The target is a PqqD family protein from Planctomycetota.

Target sequence: MLELNYRVTPDPDVVITELEGKEAVLLHLGTKMYFTLNETGLRIWQMLSSGLTAGEISEIIQNEFDVLPEKARESVLKLIHELIREKLVKVVDG

Starting nanobody, numbered sequentially along the chain: EVQLQASGGGLVQAGGSLRLSCAASGRTSITNSMAWFRQAPGKEREFVTAILSALGDTSYTDSVKGRFTISRDNAKNTVYLEMNSLKPEDTAVYYCATHSSSIGRIRVFSDDYDYWGQGTQVTVSS

Folding the sequences together gives this model.
């Protein structure tokens, strides 16, 4: 389980293409796999790319998407765990 | 939470068609993919098809390819399963499911899905 104070950063081999409707596609050039991000996922990706911690992202997401604090935290951590598993981000020791 | 309501099942003769609907309500902004599974009597629940929200990419289990079509109406948060050329082997309870993640790819195992509808019975007679 990731702690809220850790940071992750996009893998340099990942290319993002933003779509209309505030969604995006991630392509991993090394694994050749692609993934979609919905509106919430794209927003989280942008904040990861700007260096925010999981905790900081959770606070912003709860306000922007009108979700309860516990659900925002769970959603952000679940997404980050999935991103690490698929090699889309790397953990940064802070 | 997300609530799923599946409907549209019924009794149909072999070769016939049905259209199933799965309406999502609640916090649907956290869903990224929707899928149909089915469970025949005495068998395990099996993957039928799924659709991703962003690109509309779809996948089908081999036994339904060319006969079933999944689609979605984003405005209604509803996914449809058009079933054509139905066979007695398609008889099952059909469940819709969604994975609550902001990143999407096709997932084929029932354990990958967090929220489930109550199911709708499809019966195909000879």
């Amino acid at each position: 389980m990731l702690e809220l104070n850790y940071r992750v950063t996009p893998d340099p081999d990942v290319v993002i293409t933003e779509l209309e409707g505030k969604e995006a596609v991630l392509l991993h050039l090394g694994t050749k796999m692609y993934f979609t991000l919905n509106e919430t996922g794209l927003r989280i990706w942008q904040m990861l790319s700007s260096g925010l911690t999981a905790g900081e992202i959770s606070e912003i997401i709860q306000n922007e998407f009108d979700v309860l604090p516990e659900k925002a935290r769970e959603s952000v951590l679940k997404l980050i765990h999935e991103l690490i598993r698929e090699k889309l981000v790397k953990v940064v020791d802070g | 939470e997300v609530q799923l309501q599946a409907s549209g099942g019924g009794l149909v003769q072999a070769g016939g068609s049905l259209r199933l609907s799965c309406a999502a309500s609640g916090r649907t902004s956290i869903t990224n993919s929707m899928a149909w599974f089915r469970q025949a009597p005495g068998k395990e629940r099996e993957f039928v098809t799924a659709i991703l929200s962003a690109l509309g990419d779809t996948s089908y289990t081999d036994s339904v390819k060319g006969r079933f079509t999944i689609s979605r109406d984003n405005a209604k948060n509803t996914v449809y399963l058009e079933m054509n050329s139905l066979k007695p082997e398609d008889t099952a309870v059909y469940y819709c499911a969604t994975h609550s993640s902001s990143i999407g790819r096709i997932r084929v195992f029932s354990d990958d899905y967090d929220y489930w509808g109550q199911g709708t019975q499809v019966t195909v007679s000879s």

All structures and outcomes here are computed predictions, and real binding may differ.

## Mutant 1: D57N+G104P

Binder D57 lies in CDR2 and G104 in CDR3. Their contacts are unknown because the starting design, the first reference, cannot be placed reliably on the target. The mutant is predicted to bind worse and is dropped. Its placement is also uncertain, so contacts offer no explanation.

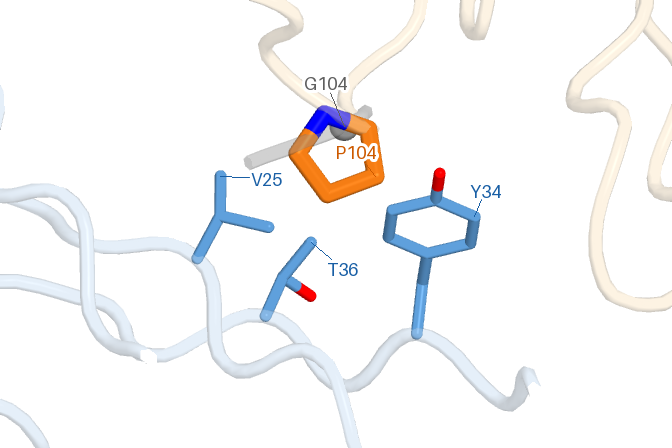
G104P near target V25, Y34 and T36, with the old binder laid onto the new pose (old side chain gray, new orange, target residues blue). Each close-up shows one of several predicted models, with close polar atoms joined by dashes; the description keeps to bonds found in a majority of the models.

## Mutant 2: S102D+I103R

Two CDR3 neighbors, with no known target partners, take on opposite charges. Computed binding goes down, and the reference stays. No dependable pose emerges, and neither substitution can be blamed separately.

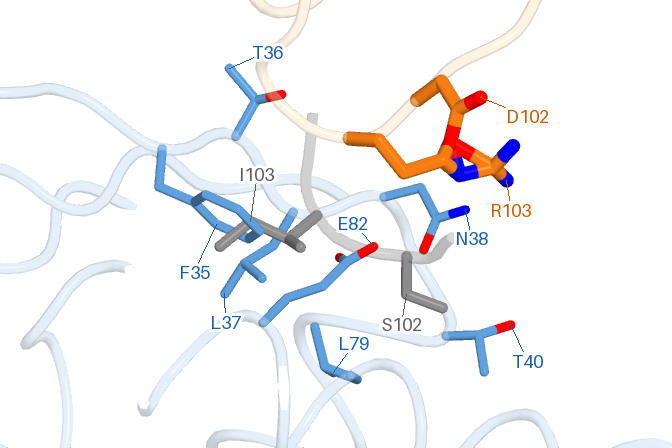
S102D+I103R with target F35, L37, N38, L79 and E82.

## Mutant 3: N32Y+I103R

Here I103R accompanies an aromatic replacement for N32 in CDR1, whose contacts are likewise unknown. The result is a poorer predicted binder, again without a reliable pose, and is set aside. Both mutants containing R103 lose ground, which casts suspicion on it without isolating it.

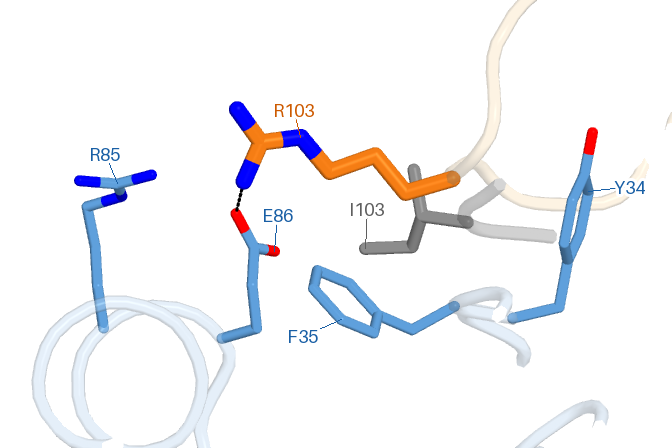
I103R near target Y34, F35, R85 and E86, with the old binder laid onto the new pose.

## Mutant 4: N32P

Binder N32, still without an assigned partner, becomes proline. The modelled interaction gets stronger, and this mutant becomes the reference. The nanobody now adopts a credible pose, with P32 against N38 in a target loop. Proline restricts the backbone and may hold CDR1 in a shape that fits there.

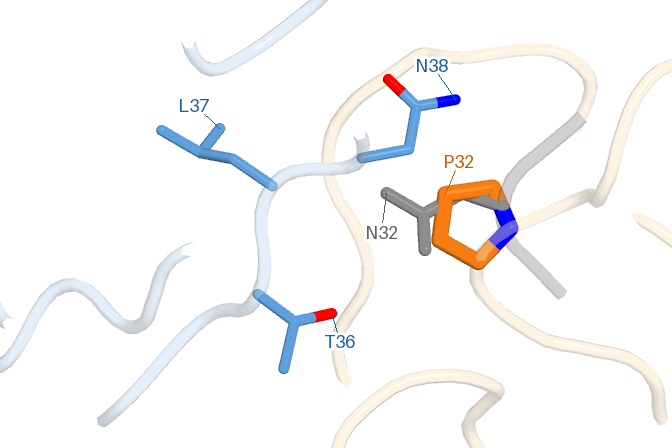
N32P beside target T36, L37 and N38.

## Mutant 5: L55F

L55 in CDR2 rests against target strand residues V25 and Y34. Replacing it with phenylalanine is predicted to weaken binding, so leucine stays. F55 touches target L19 and V25 but leaves Y34. Elsewhere, binder L52 gains contact with target T36, while binder H99 loses its hydrogen bond to target E82. The larger ring may shift the nanobody at the expense of more useful contacts.

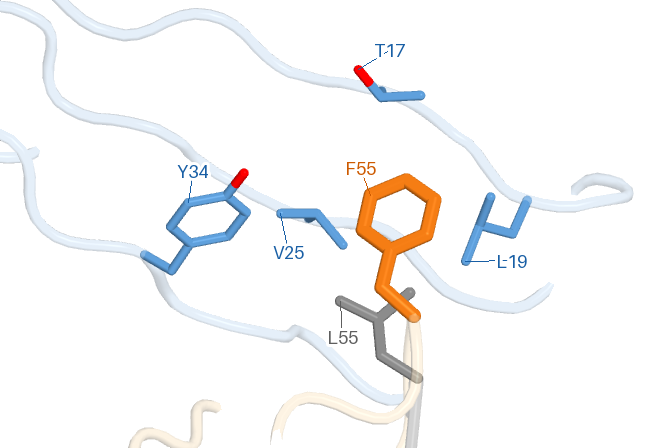
L55F among target T17, L19, V25 and Y34.

## Mutant 6: L55I+H99R

Binder L55, against target V25 and Y34, becomes isoleucine, while H99 in CDR3, hydrogen-bonded to target E82, becomes arginine. Computed binding goes up, and both substitutions enter the reference.

I55 lies against target Y34 and T36. R99 forms a salt bridge with E82 on a target helix, although it also approaches the positive R85. Binder A54 now touches target E23, and binder S100 hydrogen-bonds to target K78 through its backbone instead of its side chain. Either the charge pairing or the revised strand packing could explain the gain.

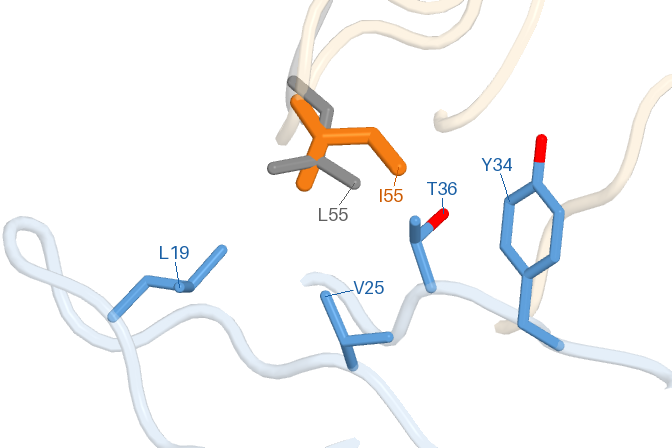
L55I with target L19, V25, Y34 and T36.

## Mutant 7: D57A

Binder D57 both leans on target Y34 and hydrogen-bonds to it. Trimming it to alanine gives a poorer predicted binder, which is not kept. A57 still touches the tyrosine but cannot form the hydrogen bond, suggesting that the polar interaction is what makes aspartate useful.

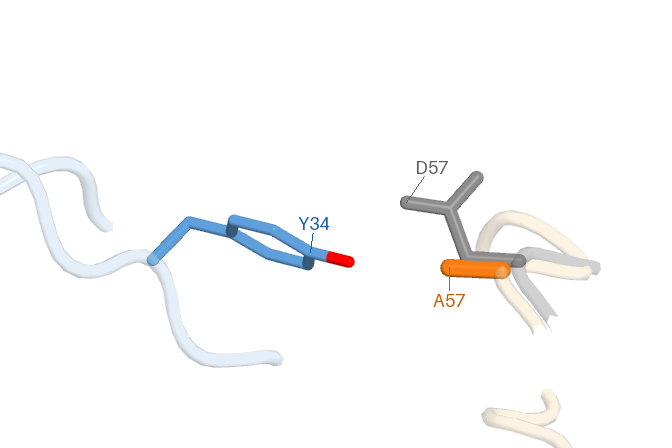
D57A beside target Y34.

## Mutant 8: L52V

L52 in CDR2 also contacts target Y34. With the shorter valine, the modelled interaction gets weaker, and the reference stands. V52 touches target T36 instead, so leucine's reach toward the aromatic ring probably matters.

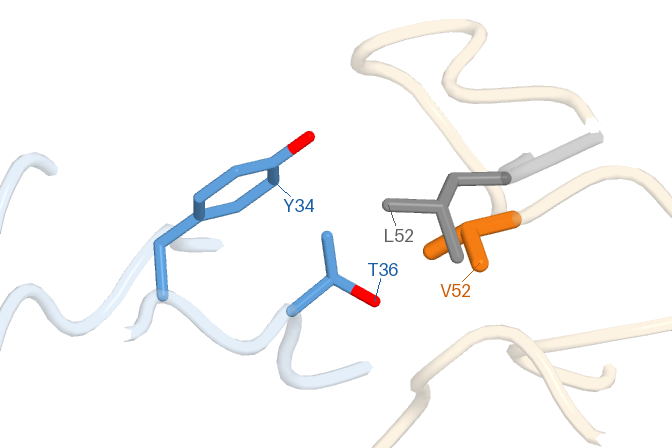
L52V with target Y34 and T36.

## Mutant 9: L52S

The same leucine against target Y34 becomes a small, polar serine. This mutant is predicted to bind far worse and is discarded. It can no longer be positioned with confidence. Removing hydrophobic bulk may undermine the Y34 contact or the shape of CDR2 itself.

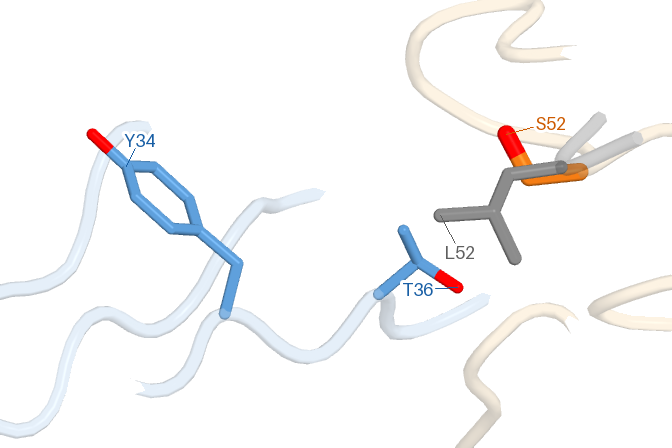
L52S near target Y34 and T36.

## Mutant 10: L52I+S101R

Isoleucine replaces binder L52 at target Y34, and arginine replaces S101 in CDR3, which hydrogen-bonds to target E82. Computed binding goes down sharply, and neither substitution is retained. The pose is too uncertain to interpret. Isoleucine branches near the backbone like valine and may share its drawback, but the bulky R101 could equally be responsible.

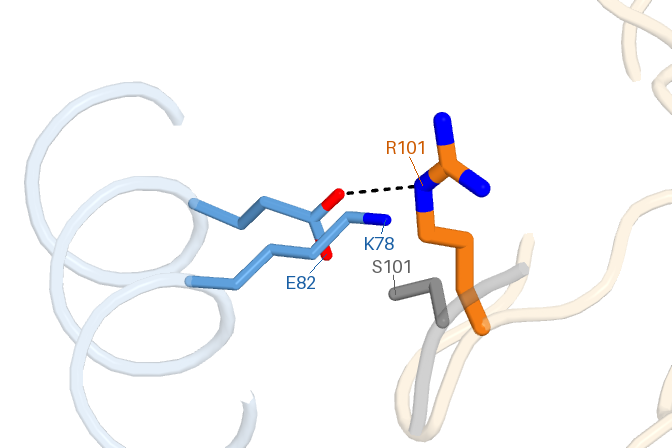
S101R near target K78 and E82.

## Mutant 11: S29L

S29 in CDR1 hydrogen-bonds to target T40. Changing it to leucine leaves predicted binding about the same, and the reference keeps serine. L29 gives up the bond and rests on target F65, apparently an even trade of polar for hydrophobic contact.

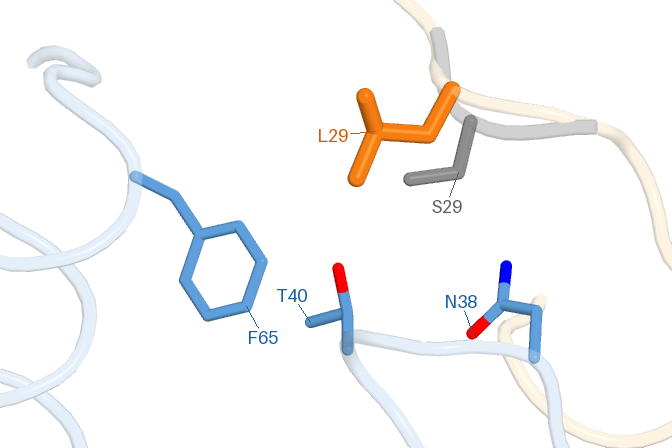
S29L with target N38, T40 and F65.

## Mutant 12: S102R

S102 in CDR3 pairs with target N38 through a hydrogen bond between their backbones. Arginine here is predicted to weaken binding and is not adopted.

R102 keeps the backbone bond, lies against target N38, T40, G41 and L79, and hydrogen-bonds to S75. However, CDR1 loses the bonds from binder S29 to target T40 and from the binder I30 backbone to target N38. The new side chain may gain its contacts by displacing CDR1.

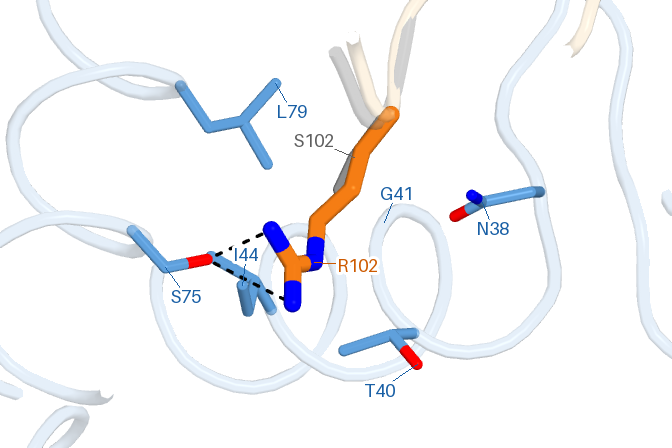
S102R among target N38, T40, G41, S75 and L79.

## Mutant 13: S101D

Binder S101, the hydrogen-bond partner of target E82, becomes aspartate. Computed binding is essentially unchanged, as is the reference.

D101 touches target K78 but brings negative charge close to E82. Binder R105 and R107 gain salt bridges to target E86 and E82 respectively, and binder S100 returns to bonding target K78 through its side chain. These gains may offset the repulsion.

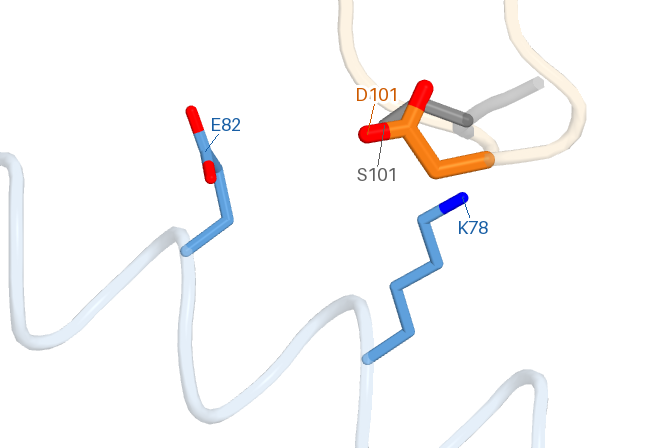
S101D beside target K78 and E82.

## Mutant 14: S102V

Valine replaces binder S102, whose backbone bonds to target N38. The modelled interaction gets weaker, so serine remains. V102 preserves that bond and contacts target N38, T40, G41 and L79. Binder R105 gains a hydrogen bond to the target Y34 backbone, while binder R107 approaches the like-charged target R85.

As with S102R, binder S29 and I30 lose their hydrogen bonds. The repetition suggests that disturbing CDR1 costs more than the added packing returns.

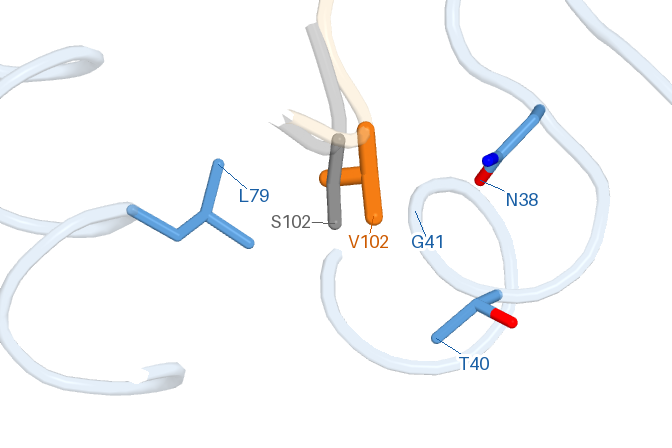
S102V among target N38, T40, G41 and L79.

## Mutant 15: I103L

I103 in CDR3 sits between target strand residues F35 and L37 and helix residues L79 and E82. Its isomer leucine gives a better predicted binder, which becomes the reference.

L103 keeps target F35, L37 and E82 and exchanges L79 for L83 and L88. Binder R105 gains a hydrogen bond to the target Y34 backbone, and binder R99 is no longer close to target R85. Branching farther from the backbone probably lets leucine fit this largely hydrophobic pocket better.

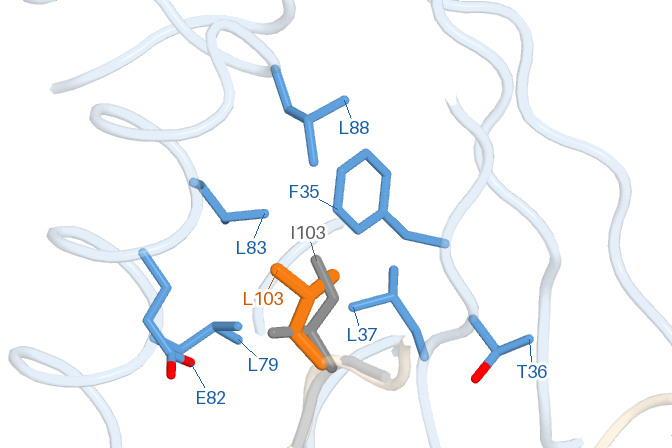
I103L with target F35, L37, L79, E82, L83 and L88.

## Mutant 16: R105L

R105 in CDR3 lies along target M33 and F35 and hydrogen-bonds to the Y34 backbone. With leucine in its place, the nanobody is predicted to bind worse, and arginine is retained. L105 touches target F35 and E86 but loses M33 and the hydrogen bond. This strand seems to suit a long side chain with a polar tip.

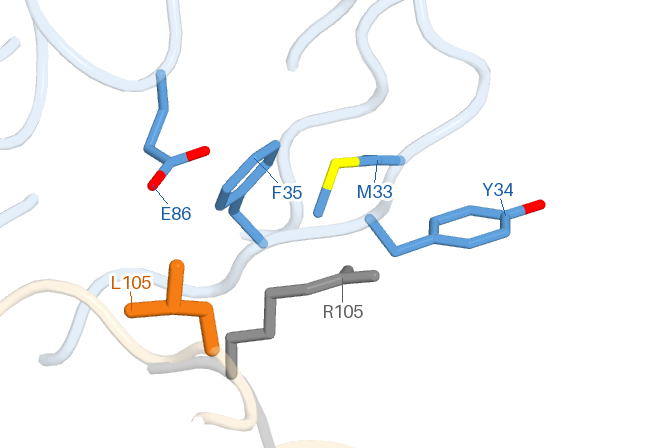
R105L beside target M33, Y34, F35 and E86.

## Mutant 17: D57Y

Binder D57, hydrogen-bonded to target Y34, becomes tyrosine. The modelled interaction gets much weaker, and the mutant is dropped. No trustworthy pose remains to show why. Together with D57A, the result suggests a need for a compact hydrogen-bond acceptor; D57N, tried only alongside G104P, cannot settle whether charge matters.

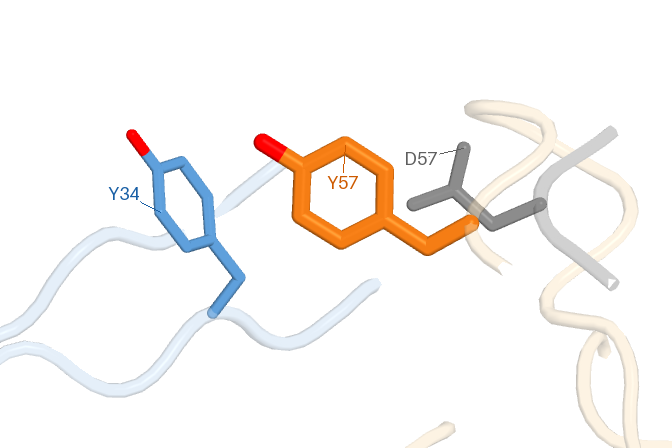
D57Y near target Y34.

## Mutant 18: S102Y

In the current reference, binder S102 bonds to target N38 through both backbone and side chain, and touches L79. Tyrosine makes little difference to computed binding, so the reference holds.

Y102 keeps the backbone bond and spreads across target N38, T40, G41, I44, S75 and L79. Binder P32 loses contact with target N38, and binder D114 loses its salt bridge to target K78, so gains and losses may cancel. The binder's S29 and I30 bonds survive this time. Size alone therefore seems not to decide this position, although arginine and valine were tried on an earlier reference.

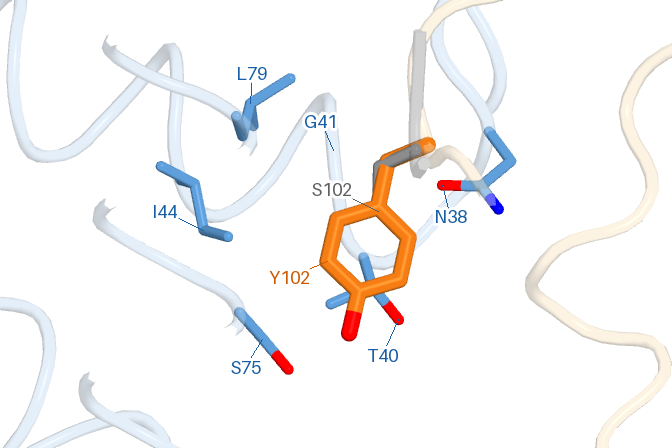
S102Y among target N38, T40, G41, I44, S75 and L79.

## What the predictions favor

The best design is mutant 15, carrying N32P+L55I+H99R+I103L: EVQLQASGGGLVQAGGSLRLSCAASGRTSITPSMAWFRQAPGKEREFVTAILSAIGDTSYTDSVKGRFTISRDNAKNTVYLEMNSLKPEDTAVYYCATRSSSLGRIRVFSDDYDYWGQGTQVTVSS

It is predicted to bind far better than the starting nanobody, with moderate confidence in the modelled interface.

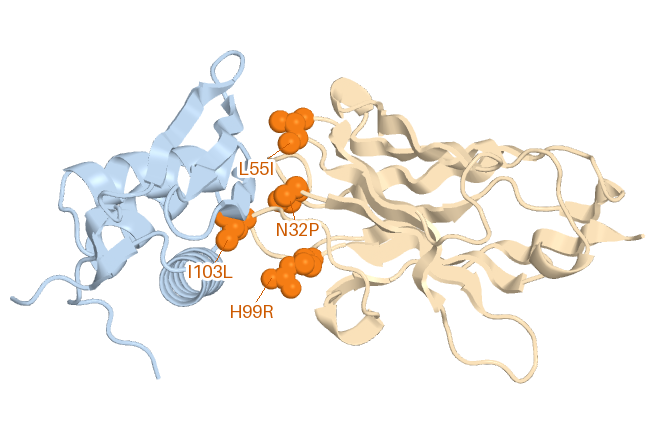
The final complex, with the target pale blue, the binder pale orange and side chains that differ from the start as orange spheres.

The predictions favor a CDR3 that pairs its backbone with the target's, S102 with N38 and G104 with T36, while placing leucine 103 among target F35, L37, L83 and L88. Complementary charges line the neighboring helix: binder R99, R107 and D114 meet target E82, E86 and K78 respectively. Arginine at binder position 105 supplies both packing and a hydrogen bond along the strand.

Around target Y34, the preferred CDR2 has leucine at 52, aspartate at 57 and an aliphatic residue at 55, though the benefit of I55 is not separated from that of R99. In CDR1, proline is favored at 32, beside target N38.

The predictions argue against shortening binder L52, replacing D57 with alanine or tyrosine, phenylalanine at 55 and leucine at 105. Arginine at 103 is suspect, though only tested in pairs. S29L, S101D and S102Y are tolerated without gain. Serine suffices at binder position 102, where extra packing comes with lost CDR1 contacts and no improvement in computed binding.